The target is the probable adenylyl-sulfate kinase of Bacillus subtilis.

Target sequence: MTHNPNIIWHPAAISKSDRQSLNGHKSCVLWFTGLSGSGKSVLANAVDEKLYRKGIQSYVLDGDNIRHGLNKDLGFQTGDRIENIRRIGEVAKLFVDSGQMILTAFISPFREDRDMVRALFPKGEFFEIYVKCPLHVCEQRDPKGLYKKARNGEIKHFTGIDSPYEAPLSPDFIIESDQTSISDGADLIINALQNRGII

Starting minibinder sequence: RNYPAASESLLEKLNALFSRTPEERRRNRRLMRLAREYLDRHPGELGEALRQVAQAFIYGPFEEAIRWLESH

The predicted pose of the binder on its target:
Amino acid sequence: MTHNPNIIWHPAAISKSDRQSLNGHKSCVLWFTGLSGSGKSVLANAVDEKLYRKGIQSYVLDGDNIRHGLNKDLGFQTGDRIENIRRIGEVAKLFVDSGQMILTAFISPFREDRDMVRALFPKGEFFEIYVKCPLHVCEQRDPKGLYKKARNGEIKHFTGIDSPYEAPLSPDFIIESDQTSISDGADLIINALQNRGII
Amino acid sequence: RNYPAASESLLEKLNALFSRTPEERRRNRRLMRLAREYLDRHPGELGEALRQVAQAFIYGPFEEAIRWLESH
């Protein structure tokens, strides 16, 4: 290897497009939204696994894993929730700008909040994935016992019980998780990304 | 159009999102130094540096990211 101190580098030359070319794929956000118990996290991780096996640079941000990190300094109030989603959106933008696929699995119940995040991205770099599961199915599954606690009053402002969920009006994908296996749902998303030339 | 400053800018923008108070800046200083040193050794690995730092900031604790950055 030759180190040549006379080589002049233009320090600003590495663009998002250059990083995508280096990685061999485009970059975008896959924003999973849906009720607790709808399977958002399981589906996002299944998609991530399929991306990984294809050599795609990807990362998952999952709301279930935010317990001990710096975002824990936000309270439970609505204003803190809005700032948390905004901050996650800005992180997602940095990953996309670095040439990575980013998958986010948060309930994100309000259309205005999801639209705020979408506005950070040019067309074709943000895909809203509605993980649709009827409330009664999510509640019967109750995989973490959270619906039981919300019904008991132990958890307040629980989405779907005493706080609203605003279904996307024009999602890029709808995955009916009560009718579609995780693997089949992940394949639908992967195939669509391939058909669009993203991967 | 910016030079390598644009790449450093992405890592620094991530730092700014999570280093808003003097206490946060102090807490995050070592991790950020290691991430910058990692990029000096691996200038094509911005995505991995962002992953390590974002994982530490979002999920904690920092020790796993620190060990990874020191060993690579």

All structures and binding effects described here are predicted by computation, not measured.

## Design 1: Leu14→Tyr

What happens when Leu14, in the binder's first helix, becomes tyrosine?

Result: Computed binding goes down sharply, and the starting design remains the current lead. Leu14 rests against target Leu94, a natural pairing of aliphatic side chains. The tyrosine variant cannot be placed reliably on the target, which suggests that a larger, polar-tipped ring does not fit here.

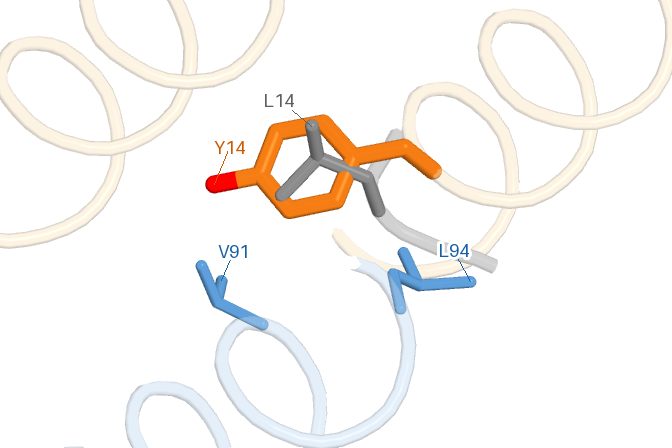
Leu14→Tyr, with the old side chain in gray, the new one in orange, and target Val91 and Leu94 in blue. Throughout, dashed lines are the polar contacts of just the one model drawn; the text goes by what most predictions agree on, which may be fewer bonds.

## Design 2: Phe57→Trp

How does the binder fare with Phe57→Trp in helix 3?

Result: It comes out far behind in the prediction, so Phe57 stays. In the current lead, this residue touches target Leu70, and their backbones share a hydrogen bond. Tryptophan yields no trustworthy arrangement of the complex, perhaps because its double ring prevents that close approach.

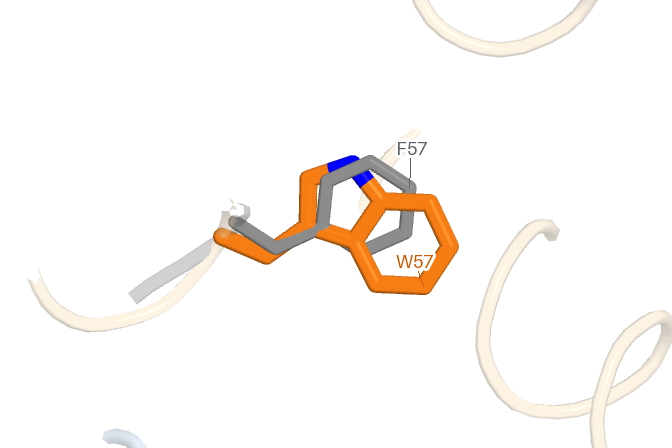
Phe57→Trp, with the old binder overlaid on the new pose and no target residue near enough to draw.

## Design 3: Gly47→Asn

What does adding a side chain through Gly47→Asn do in helix 3?

Result: The modelled interaction is essentially unchanged, and the mutation is not kept. Gly47 only grazes target Gln100, while Asn47 lies against target Tyr59 with the binder in a different pose. The new contact brings no net advantage.

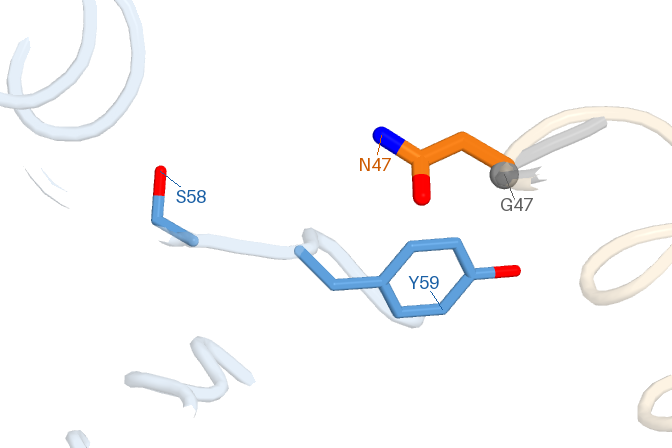
Gly47→Asn near target Ser58 and Tyr59, with the old binder overlaid on the new pose.

## Design 4: Pro4→Ile

What follows from Pro4→Ile, near the start of helix 1?

Result: This design comes out ahead in the prediction and becomes the current lead. Neither residue makes lasting contact with the target. The pose shifts, however: binder Ala6 meets target Ile14, and binder Arg51 loses its hydrogen bond to target Gln100. Proline restricts the backbone and lacks an amide hydrogen, so replacing it may help indirectly by letting the helix settle differently.

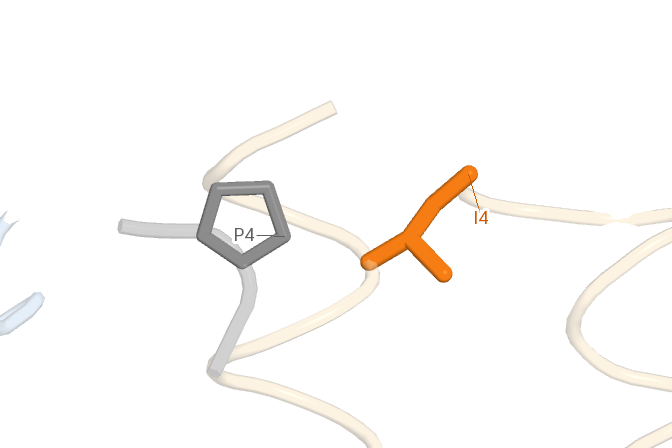
Pro4→Ile, with the old binder superimposed on the new pose and no target residue close enough to show.

## Design 5: Asn2→Tyr

Does Asn2→Tyr, at the tip of the same helix, make a difference?

Result: Computed binding holds about level, and Asn2 is retained. The asparagine sits against target Pro11, whereas tyrosine merely brushes target Ile14. Contacts elsewhere come and go, with binder Ser9 reaching target Pro11 and binder Ile58 leaving target Ile88. The ring itself seems to find little to hold.

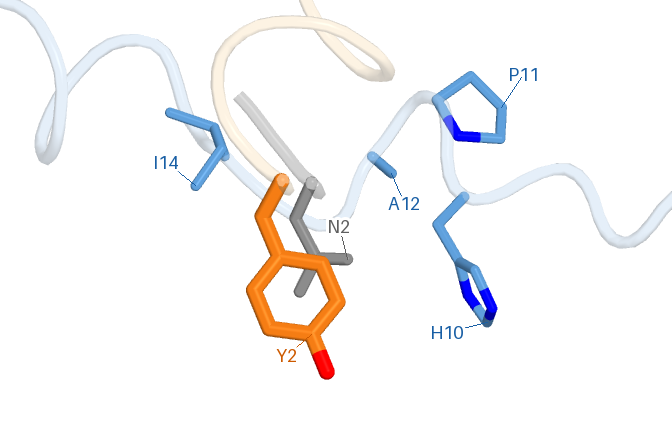
Asn2→Tyr beside target His10, Pro11, Ala12 and Ile14.

## Design 6: Arg20→Tyr

What is the effect of Arg20→Tyr, in the loop after helix 1?

Result: The mutation is predicted to diminish binding greatly and is dropped. Arg20 forms a salt bridge with target Glu83, although it also lies near the positive charges of target Arg86 and Arg87. With tyrosine, no dependable pose emerges. The salt bridge may outweigh the nearby repulsion, or a rigid ring may fit poorly where a flexible chain did.

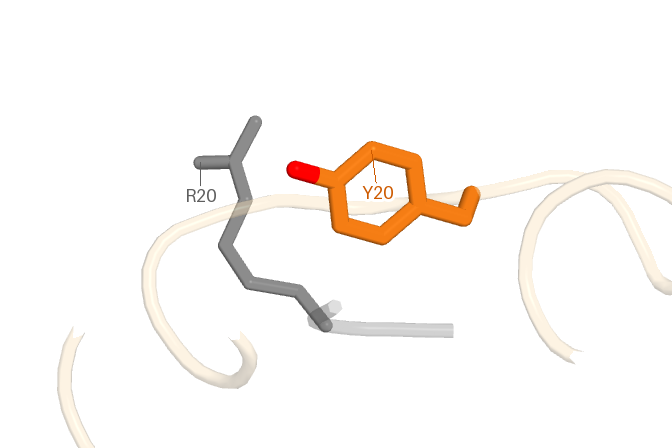
Arg20→Tyr, with the old binder laid over the new pose and no target residue within drawing range.

## Design 7: Arg51→Tyr

How does the same exchange play out in helix 3, as Arg51→Tyr?

Result: The modelled interaction gets much stronger, making this design, which also carries Ile4, the current lead. Arg51 leans on target Tyr59. Tyr51 keeps that contact and extends to target Leu61 and Phe95. These aromatic and aliphatic residues form a largely nonpolar patch, which a ring probably covers better than a charged side chain that is costly to bury.

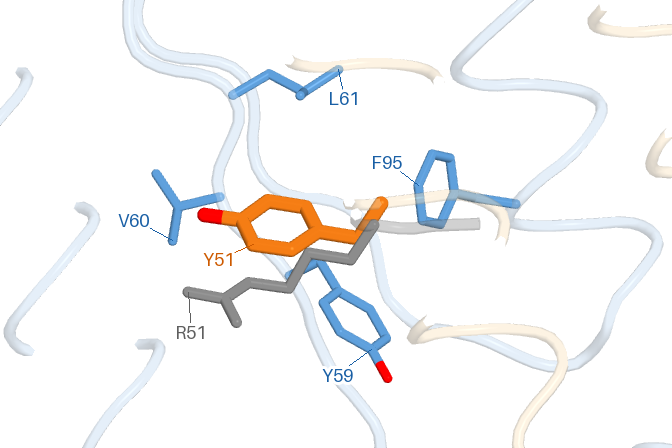
Arg51→Tyr among target Tyr59, Val60, Leu61 and Phe95.

## Design 8: Tyr59→Arg

What if the binder's own Tyr59, in helix 3, becomes arginine?

Result: Computed binding goes down, and the current lead stands. The tyrosine lies against target Asp62, Asn65 and Ile66 and hydrogen-bonds to the backbone of Asp62. Of these partners arginine keeps only Asn65, alongside a backbone hydrogen bond with target Gly69. The pose shifts, creating some contacts but separating binder Leu17, Phe18 and Ile58 from target Val91, Phe76 and Leu61, respectively. Losing the ring and this nonpolar packing plausibly explains the decline.

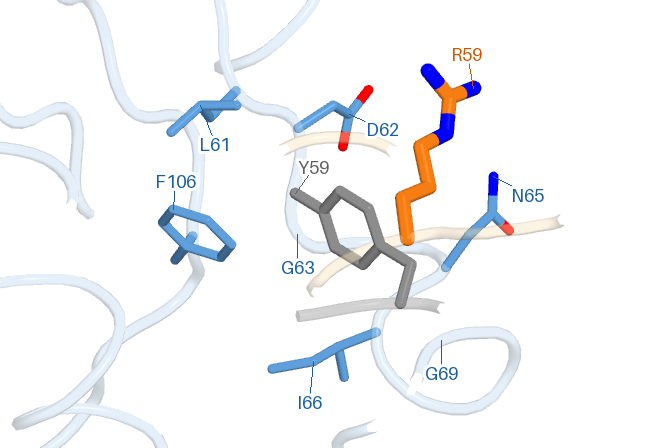
Binder Tyr59→Arg with target Leu61, Asp62, Gly63, Asn65, Ile66, Gly69 and Phe106.

## Design 9: Glu48→Val

What comes of removing a negative charge from helix 3 with Glu48→Val?

Result: The prediction is roughly a tie, so Glu48 stays. Both residues hydrogen-bond through their backbone to target Tyr59, and valine also nestles against it. Some contacts appear elsewhere, while binder Phe18 parts from target Phe76. A backbone bond needs no particular side chain, which may explain the tolerance.

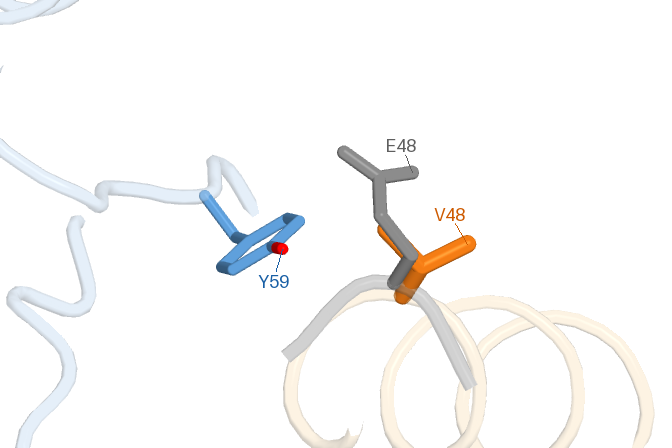
Glu48→Val next to target Tyr59.

## Design 10: Ala54→Leu

How does the interface respond to Ala54→Leu in helix 3?

Result: The modelled interaction gets far weaker, and the mutation is discarded. Ala54 sits directly against target Phe95, and the leucine variant has no reliable placement. A methyl group probably fills the available space already, so a longer side chain would push the helix away despite being nonpolar.

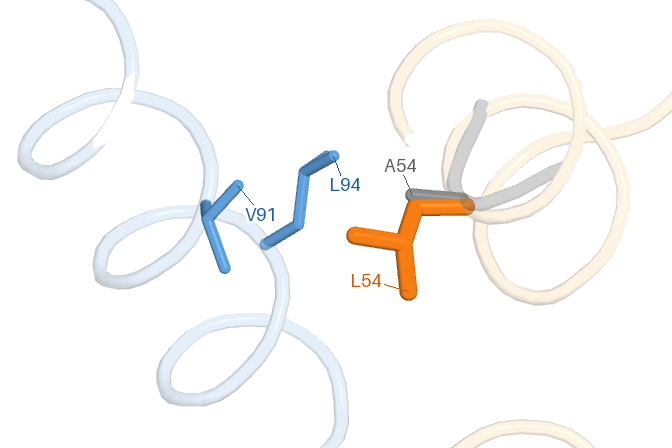
Ala54→Leu near target Val91 and Leu94, with the old binder overlaid on the new pose.

## Design 11: Tyr59→Phe

What happens when Tyr59→Phe removes the hydroxyl from this binder ring?

Result: The design comes out slightly ahead in the prediction and becomes the current lead. The hydrogen bond to the backbone of target Asp62 disappears, but the ring still touches target Asp62, Asn65 and Ile66 and adds Leu61, Gly63 and Phe106. Binder Ile58 also reaches target Val91. Together with the arginine variant, this suggests that ring packing matters more here than a polar group.

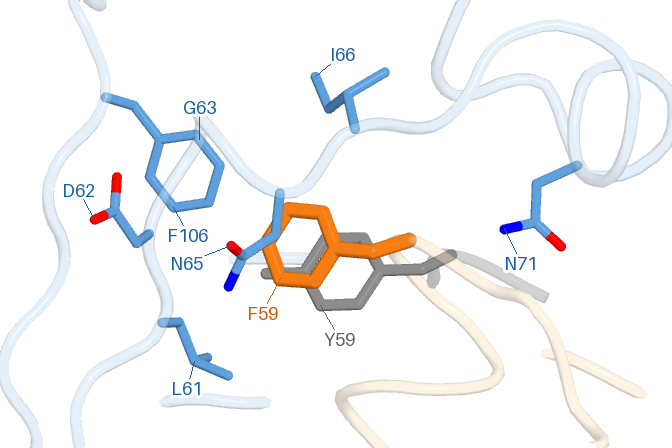
Binder Tyr59→Phe with target Leu61, Asp62, Gly63, Asn65, Ile66, Asn71 and Phe106.

## Design 12: Ile58→Leu

Does moving a side-chain branch, with Ile58→Leu in helix 3, matter?

Result: Computed binding scarcely moves, and Ile58 is kept. Isoleucine touches target Leu61 and Val91, while leucine retains only Leu61. Binder Phe59 also loses its contact with target Leu61. Either aliphatic shape appears adequate despite these losses.

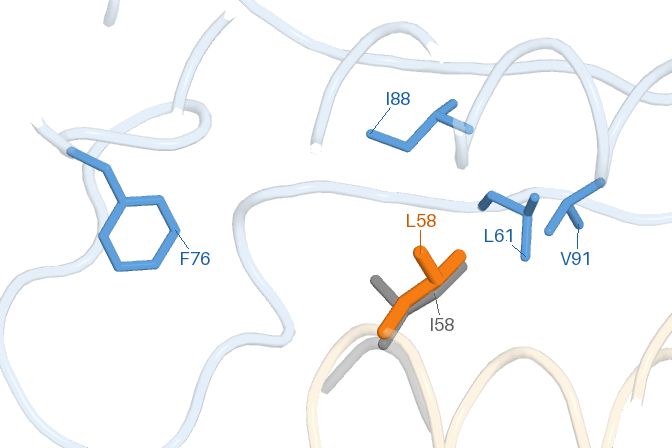
Ile58→Leu among target Leu61, Phe76, Ile88 and Val91.

## Design 13: Phe62→His

What does a more polar ring, from Phe62→His, do in helix 4?

Result: The design runs about even with the current lead in the prediction and is not adopted. Neither ring engages the target consistently, which probably explains the indifference. Changes elsewhere, including a new hydrogen bond from binder Asn2 to the backbone of target Ala12 and a lost contact between binder Tyr3 and target Leu22, have no clear net effect.

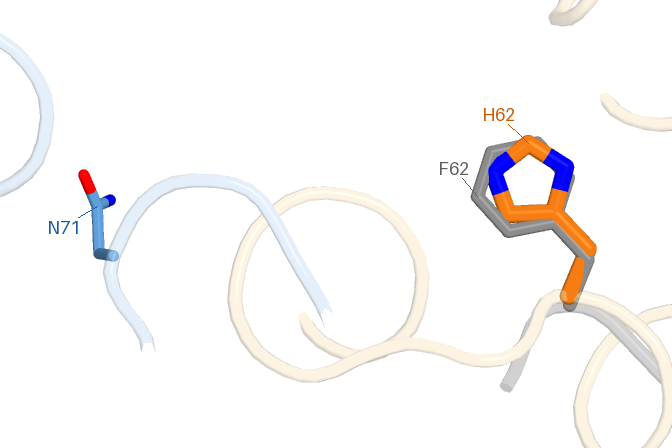
Phe62→His near target Asn71.

## Design 14: Gly60→Ile

What is the outcome of Gly60→Ile, in the loop between helices 3 and 4?

Result: It is predicted to diminish binding substantially, so Gly60 remains. Glycine only skims target Arg67, and isoleucine likewise skims target His68, so local contacts explain little. Farther away, despite some gains, binder Ser7 loses its hydrogen bond to target Arg19, and binder Leu17 and Ala54 leave target Val91 and Phe95. The turn may need backbone angles that glycine adopts easily and isoleucine resists.

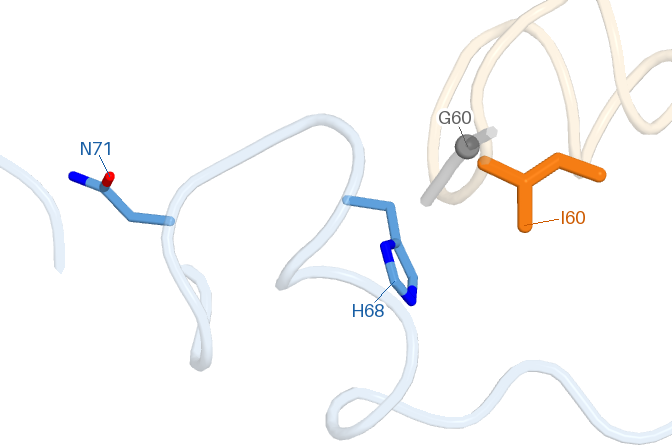
Gly60→Ile beside target His68 and Asn71.

## The best design and what the target favors

The best design carries Pro4→Ile, Arg51→Tyr and Tyr59→Phe, and comes out far ahead of the starting design in the prediction, with a confidently modelled interface.

Final sequence: RNYIAASESLLEKLNALFSRTPEERRRNRRLMRLAREYLDRHPGELGEALYQVAQAFIFGPFEEAIRWLESH

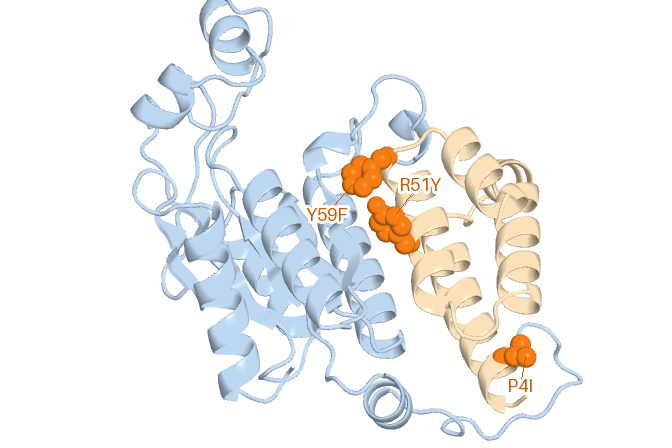
The whole final complex, with the target in pale blue, the binder in pale orange and side chains that differ from the start as orange spheres.

The predictions favor a largely nonpolar face built from helices 1 and 3. In helix 1, binder Leu10, Leu14, Leu17 and Phe18 cover the target helix bearing Val91, Leu94 and Ser98. In helix 3, they favor an aromatic residue at 51 against target Tyr59, Leu61 and Phe95, a small one at 54, isoleucine or leucine at 58, and a ring at 59, with phenylalanine slightly preferred to tyrosine. Polar contacts complete the modelled interface: binder Arg20 pairs with target Glu83, while binder Ser7 and Glu64, neither of them varied, bond to target Arg19 and Arg67.

Away from the main contacts, the predictions prefer isoleucine to proline at binder position 4 and glycine to isoleucine at 60. They argue against extra bulk at 14, 54 and 57, against arginine at 51 or 59, and against trading the salt bridge at 20 for a tyrosine ring.